The starting design was a 64-residue minibinder that laid two helices against a largely helical face of peptidyl-tRNA hydrolase from spider mites (Tetranychidae). Every structure and outcome here was predicted by a model, not measured in an experiment.

Target: MGIDKAKALRALYFTGNNSAEAAISWIFENSESDTSSIDFGEREPEGGAIANEEDCDDYKMVFVVNCSLNMGVGKACAQVAHAALGLQLFLLENSKTYAKQFSKWTQEGETKVVLKAENADHLCVLAAKATSLKLPNYLVKDAGRTQIPAGSTTVLSIFGKIDVVDQVTRQLKLL

Starting binder: QSSDEEESDEERLLRFLLIRHLISLFQALEAVARRSGDLDDDDREALEEVRQSIQRLIRRLERQ

Modelled complex:
């Protein structure tokens, strides 16, 4: 029984980061502070030593939260978790397209970025933009919705190349 | 061949990575619930519901 490619890739997985925990911790810890926001998006790389044509760019996963809902910290974290679930299922269902991108994201140690949207309509505009750019995305509607279906959209998750995701999100402020 | 040989190495890797990320997500949500001593009932209920959804998905992915 030789070592197959899946076992070699699992070894790389264990040396990558556990980004899902980082995203939730970021939301919880940065609801009170902004000290780590600079590390996640403000610094430009000094010049990529890997600036090739293929997937040599880094990838990111971002979460955009509807700030008009005034969610408590626990509910906001739960809604981000739902957005992560939906996005990850989408990536799995389309794995022939996205497995390499997702693997590069986990291998490169990218963090999740959490941003603000003004309201539900703003989230819908951002989701439509992400879709037009072929970015995997997932828009969460709260199961206990506010009796107004359009007003129940809570979080949008987006995954893709940093420069393409930035076309959707660059005007947004960190949460 | 068996029907179990349909998944590529890259698809298998993605499933393993997703399971690992789901486990980390579950642990992070547990930490939020533990560290936020004054969560209201709505927050606690939302966290519990999503943690259960994560567990169901992990179990499903592990059976594939």
């Amino acid at each position: 029984m030789g070592i197959d490619k899946a076992k070699a890739l699992r070894a790389l997985y264990f040396t990558g980061n556990n980004s899902a925990e980082a995203a939730i911790s970021w939301i919880f810890e940065n609801s009170e502070s902004d000290t780590s926001s600079i590390d996640f998006g403000e610094r430009e790389p000094e010049g990529g030593a890997i600036a090739n044509e293929e997937d040599c760019d880094d990838y990111k996963m971002v979460f955009v939260v509807n700030c008009s809902l005034n969610m408590g910290v626990g509910k906001a974290c739960a809604q981000v978790a739902h957005a992560a679930l939906g996005l990850q299922l989408f990536l799995l269902e389309n794995s022939k397209t996205y497995a390499k991108q997702f693997s590069k994201w986990t291998q490169e140690g990218e963090t999740k970025v959490v941003l603000k949207a003004e309201n539900a309509d703003h989230l819908c505009v951002l989701a439509a933009k992400a879709t037009s750019l072929k970015l995997p995305n997932y828009l969460v509607k709260d199961a206990g919705r506010t009796q107004i279906p359009a007003g129940s959209t809570t979080v949008l998750s987006i995954f893709g190349k940093i420069d393409v995701v930035d076309q959707v999100t660059r005007q947004l402020k960190l949460l | 061949q068996s029907s179990d040989e349909e998944e590529s190495d890259e698809e298998r890797l993605l499933r393993f990575l997703l399971i690992r990320h789901l486990i980390s997500l579950f642990q992070a949500l547990e930490a939020v619930a533990r560290r936020s001593g004054d969560l209201d009932d709505d927050d606690r209920e939302a966290l519990e519901e999503v943690r259960q959804s994560i567990q169901r998905l992990i179990r499903r992915l592990e059976r594939q």

On the binder's first helix, Leu14, Leu17, Leu18 and His21 gathered around target Phe102, flanked by target Leu92, Trp105 and Thr106, while binder Leu25 and Leu29 met target Ala81. On the second helix, Asp43 hydrogen-bonded to the backbone of target Lys75, and Val50 rested against target Ala78, Ala81 and His82. Each variant was made from the parent sequence, meaning the best design up to that point.

## Variant 1: Gln27→Arg

The Gln27→Arg mutant was predicted to bind about as well as the parent sequence, which was kept. Neither side chain engaged the target consistently from this first-helix position, so the added charge presumably had no partner.

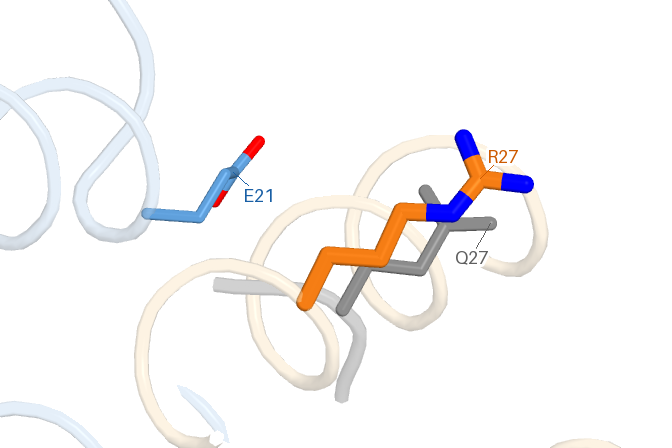
Gln27→Arg, with the old side chain in gray, the new one in orange and target Glu21 in blue. The close-ups each come from a single predicted structure, whose polar contacts are dashed; the description keeps to bonds found in a majority of the models.

## Variant 2: Val50→Phe

The Val50→Phe variant bound far worse in the prediction. The ring touched target Ala81 and His82 but lost valine's contact with Ala78. The binder shifted, and its Arg20 left target Tyr13 and Phe14. Phenylalanine was probably too bulky for the gap between the helices.

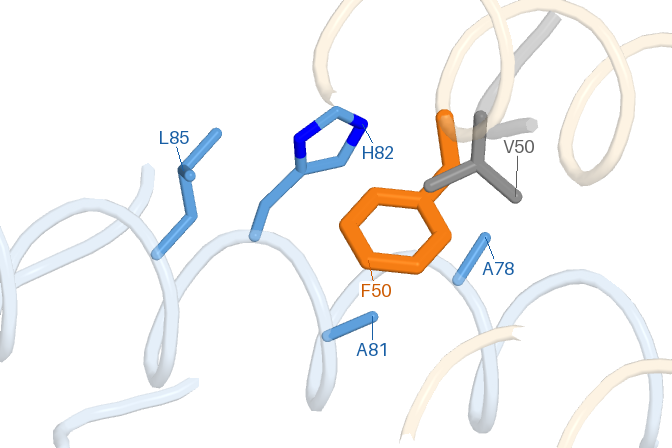
Val50→Phe beside target Ala78, Ala81, His82 and Leu85.

## Variant 3: Phe16→Tyr/Ser24→Lys/Ile54→Phe

If tested, Phe16→Tyr/Ser24→Lys/Ile54→Phe would be expected to fall behind the parent sequence. Position 16 lost target Arg10, position 24 traded target Glu21 for a glancing touch on Glu110, and position 54 stayed on target Leu85. The binder moved and its His21 came off target Phe102, a plausible cost that could not be assigned to any single change.

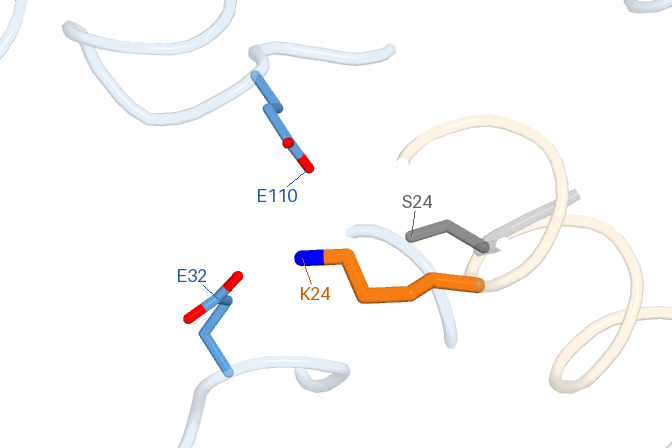
Ser24→Lys near target Glu32 and Glu110, with the old binder laid onto the new pose.

## Variant 4: Val50→Ala

For Val50→Ala, the computed verdict on binding was favorable, and it became the parent sequence. Alanine kept target Ala78 and gave up Ala81 and His82, while binder Leu14 picked up target Leu91. Taken with the phenylalanine result, this suggested that a small side chain here let the whole binder seat better.

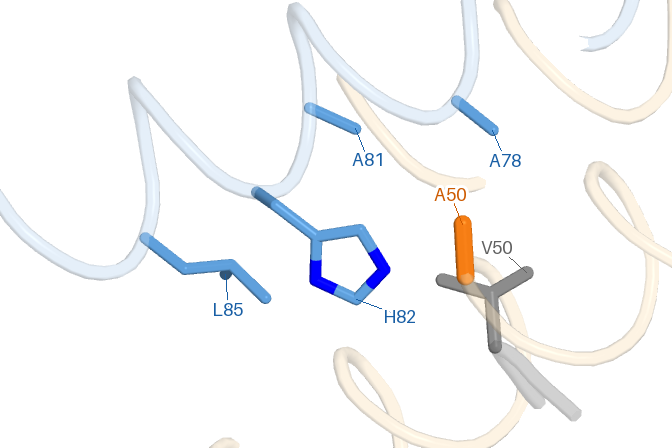
Val50→Ala beside target Ala78, Ala81, His82 and Leu85.

## Variant 5: Phe16→Ala/Ala31→Asp/Arg35→Asn

The Phe16→Ala/Ala31→Asp/Arg35→Asn mutant was predicted to bind more avidly than the parent sequence and replaced it, carrying Ala50 along. In the Val50→Ala background, none of these first-helix positions had held a stable contact. Now Asp31 lay against target Trp26 and Asn35 against target Phe14, while Ala16 stayed free.

The binder also resettled, bringing its Ala28 and Val32 onto target Ile27 and its Leu61 onto target Leu92. This new nonpolar packing may explain the gain, although no change was tried alone.

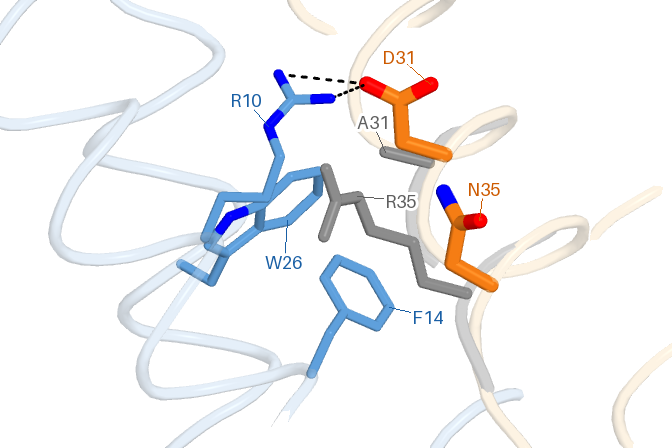
Arg35→Asn and Ala31→Asp with target Arg10, Phe14 and Trp26, the old binder laid onto the new pose.

## Variant 6: Leu18→Met

As modelled, the Leu18→Met variant bound about equally well, and it was not adopted. Methionine kept leucine's contacts with target Gln88, Leu92 and Phe102 and also reached Leu91. Either nonpolar side chain seemed to satisfy this patch.

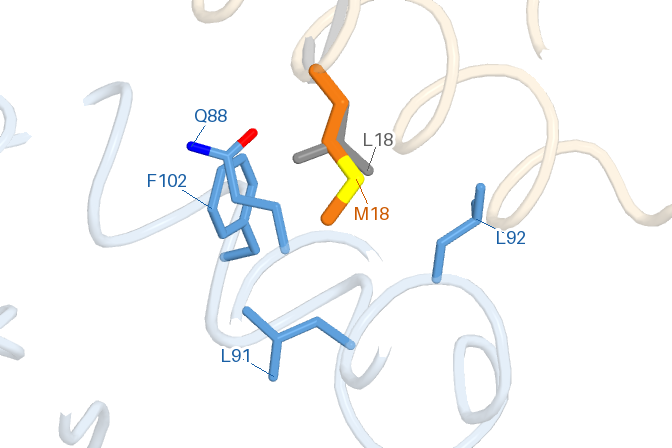
Leu18→Met among target Gln88, Leu91, Leu92 and Phe102.

## Variant 7: Leu18→Met/Gln27→Arg/Ala28→Gly

In a test, Leu18→Met/Gln27→Arg/Ala28→Gly would be expected to come out level with the parent sequence, which was retained. Met18 again added target Leu91, and Arg27 again found no lasting partner. Ala28 had rested on target Ile27 and Asn30, whereas glycine only grazed Trp26 and Ile27. Binder Val32 also lost target Ile27, so some loosening here appeared tolerable.

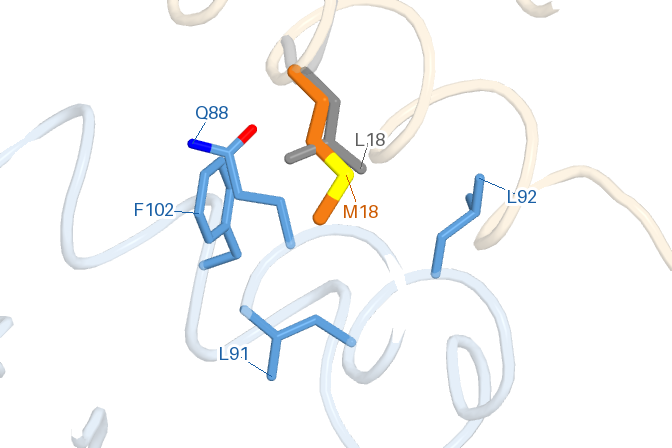
Leu18→Met in the combined variant, with target Gln88, Leu91, Leu92 and Phe102.

## Variant 8: Leu14→Trp/Ala46→Asp/Asp31→Thr

For Leu14→Trp/Ala46→Asp/Asp31→Thr, the predicted verdict was strongly unfavorable. Leu14 had nestled among target Leu92, Ser95, Ala99 and Phe102, but in a shifted pose tryptophan lay on target Leu9, Arg10, Tyr13 and Phe14. Binder Leu17 lost target Phe102 and Ser103, and position 31 lost target Trp26.

A new salt bridge from Asp46 to target Lys75, which alanine had simply touched, did not compensate. The large indole may have dislodged the first helix, though its effect was not isolated.

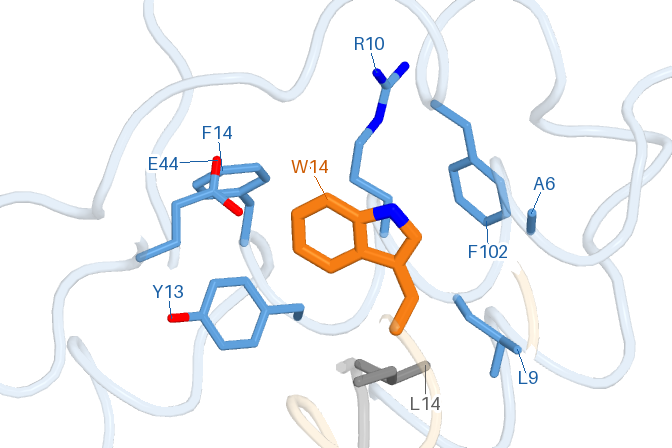
Leu14→Trp with target residues including Leu9, Arg10, Tyr13, Phe14 and Phe102.

## Variant 9: Asp43→Phe

The Asp43→Phe mutant was predicted to bind far less avidly than the parent sequence, and it could not be placed reliably. Asp43 had sat against target Gly72 and Gly74, hydrogen-bonding to Gln147 and to the backbone of Gly74 and Lys75. That backbone begins a helix, where exposed amides typically welcome a carboxylate. A phenyl ring cannot replace such bonds, which probably explains the loss.

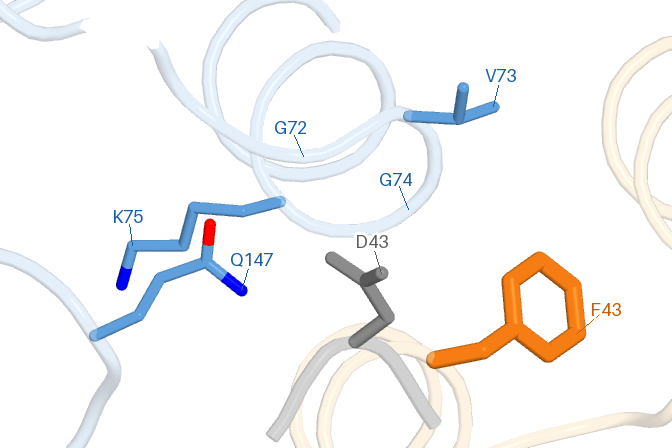
Asp43→Phe laid onto the earlier pose, near target Gly72, Val73, Gly74, Lys75 and Gln147.

## Variant 10: Ser24→Gly

The Ser24→Gly variant bound about equally in the model, so serine stayed. Contact with target Ser31 dwindled to a light touch, while binder Ala28 picked that residue up. Binder Leu17 lost target Thr106 and binder Leu61 lost target Leu92, without evident cost. The serine hydroxyl seemed dispensable.

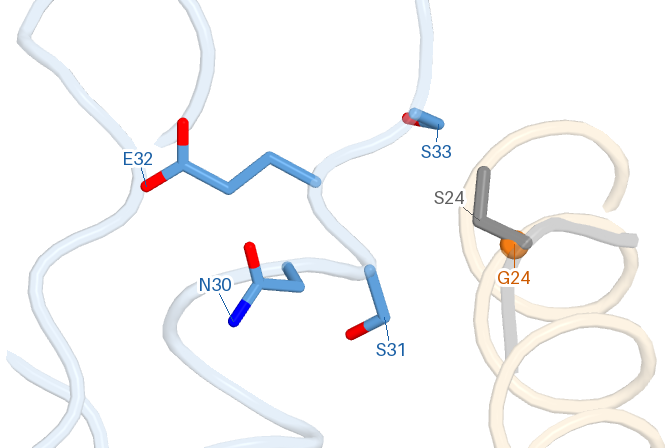
Ser24→Gly beside target Asn30, Ser31, Glu32 and Ser33.

## Variant 11: Glu11→Leu

If tested, Glu11→Leu would be expected to finish level with the parent sequence, and it was not carried forward. Glutamate had touched target Ser95, and leucine turned to Leu92 instead. Lying at the rim of the nonpolar cluster, this position apparently accepted either chemistry.

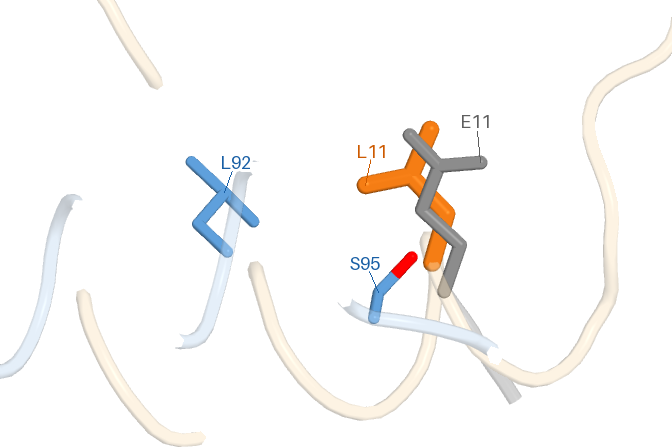
Glu11→Leu beside target Leu92 and Ser95.

## Variant 12: Glu11→Ile/Ala50→Lys/Leu61→Thr

The computed verdict on Glu11→Ile/Ala50→Lys/Leu61→Thr was heavily unfavorable, and no trustworthy bound arrangement emerged. The original residues had touched target Ser95, Ala78 and Leu92, respectively. A long, charged lysine where alanine had outperformed larger residues was the likeliest cause, but the other changes could have contributed.

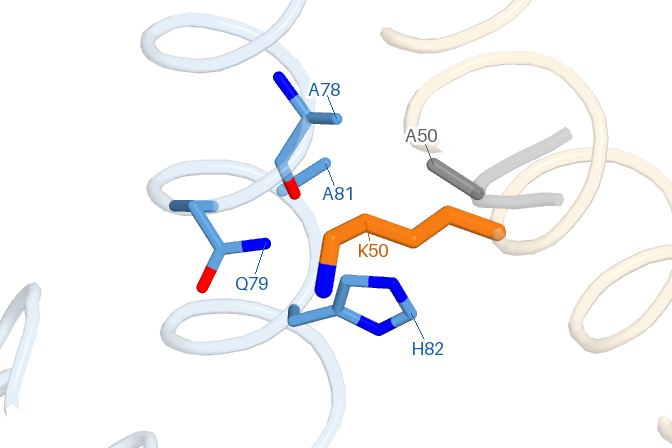
Ala50→Lys laid onto the earlier pose, near target Ala78, Gln79, Ala81 and His82.

## Variant 13: Leu18→Lys/Arg20→Gln/Ala50→Lys

The Leu18→Lys/Arg20→Gln/Ala50→Lys mutant was expected to bind much more weakly than the parent sequence, and its placement was uncertain. Arg20 had only brushed the target loop around Asp34 and Ile38, so suspicion fell on the lysines. One put a charge where leucine had covered target Leu92 and Phe102, and the other again replaced the alanine facing target Ala78. Their effects could not be separated.

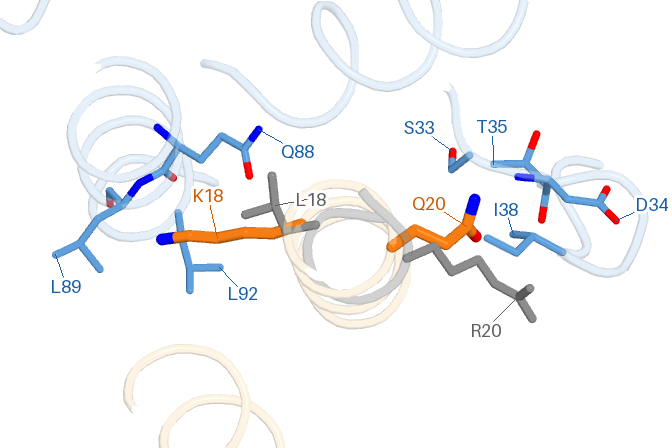
Leu18→Lys and Arg20→Gln laid onto the earlier pose, with target residues including Ser33, Asp34, Ile38, Gln88 and Leu92.

## Variant 14: Leu47→Tyr

The Leu47→Tyr variant bound far worse by prediction, with no dependable docking position. Leucine had lain against target Gly74, a helical turn along from binder Asp43. Glycine lets a partner come close to the backbone, so there was probably too little room for a rigid aromatic ring.

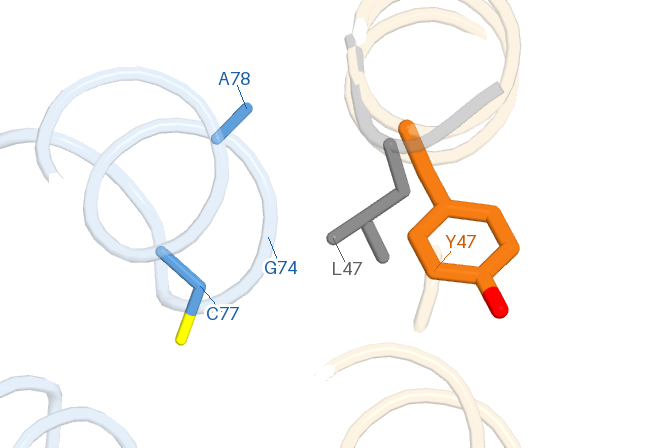
Leu47→Tyr laid onto the earlier pose, near target Gly74, Cys77 and Ala78.

## Variant 15: His21→Met/Ala28→Leu/Ser36→Met

In a test, His21→Met/Ala28→Leu/Ser36→Met would be expected to trail the parent sequence by a wide margin. Met21 kept target Phe102 and Trp105 and added Gln88, but lacked histidine's hydrogen bonds to target Ser33, Thr106 and Glu110. Leu28 held target Ile27 but not Asn30, and loop residue 36 went from skimming target Phe14 to touching Leu9 and Val73.

The binder shifted, and its Asp31 left target Trp26. Losing the histidine's polar network was a plausible cause, as was the added bulk at position 28.

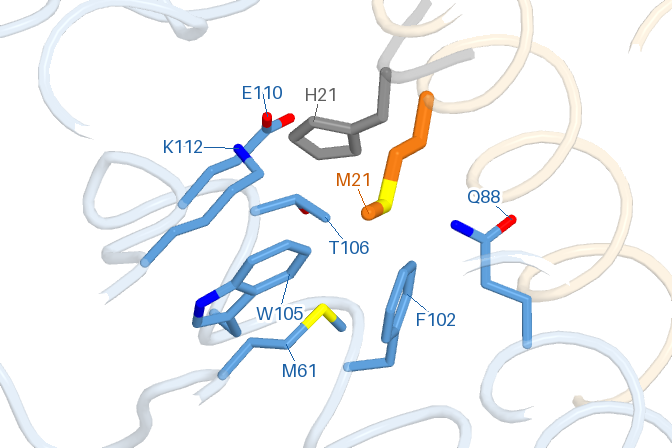
His21→Met with target residues including Gln88, Phe102, Trp105, Thr106 and Glu110.

## Variant 16: Leu18→Gln

For Leu18→Gln, the modelled verdict on binding was unfavorable. Glutamine kept leucine's contacts with target Gln88, Leu92 and Phe102 and even added a hydrogen bond to the Gln88 backbone. Since the similarly sized methionine had been tolerated, burying a polar amide probably cost more than that bond returned.

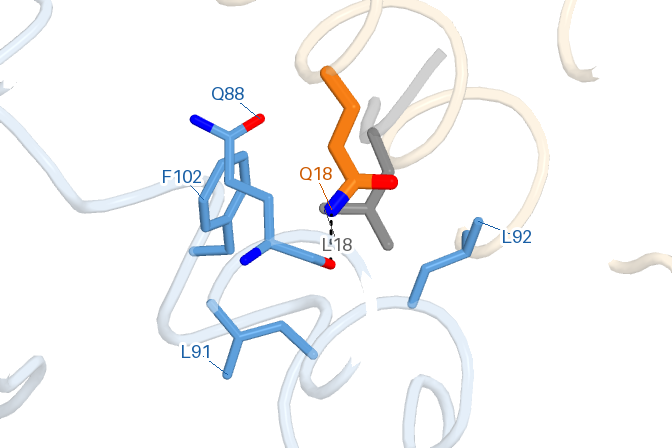
Leu18→Gln among target Gln88, Leu91, Leu92 and Phe102.

## The final design and what the target wants

The best design carried Phe16→Ala/Ala31→Asp/Arg35→Asn/Val50→Ala. It was predicted to bind far better than the start, with a confidently modelled interface.

Final binder: QSSDEEESDEERLLRALLIRHLISLFQALEDVARNSGDLDDDDREALEEARQSIQRLIRRLERQ

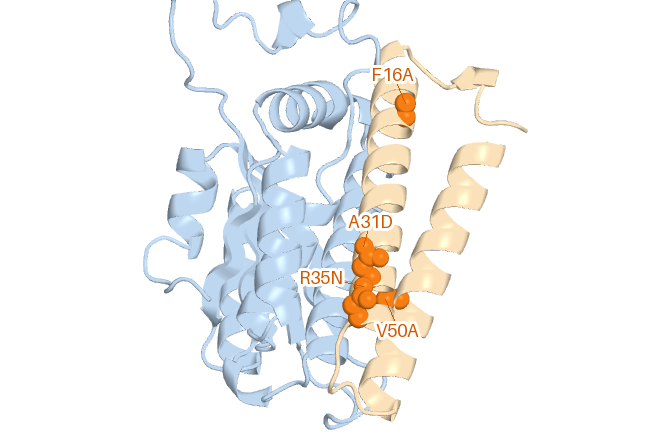
The final complex, with the target in pale blue, the binder in pale orange and the side chains that differ from the start as orange spheres.

On the binder's first helix, the predictions favored aliphatic side chains at 14, 17 and 18 around target Phe102. Position 18 accepted leucine or methionine but did worse with glutamine. They also favored keeping His21, which combined aromatic packing with hydrogen bonds, although it and Leu14 were replaced only alongside other changes. Asp31 and Asn35, facing target Trp26 and Phe14, were favored as a set with Ala16. Positions 11, 24 and 27 tolerated the changes tried, without gain.

On the second helix, the predictions favored a close fit: aspartate at 43 for the backbone of target Gly74 and Lys75, leucine at 47 against target Gly74, and a small alanine at 50 against target Ala78. They argued against aromatic rings at any of these positions and, less directly, against lysine at 18 or 50.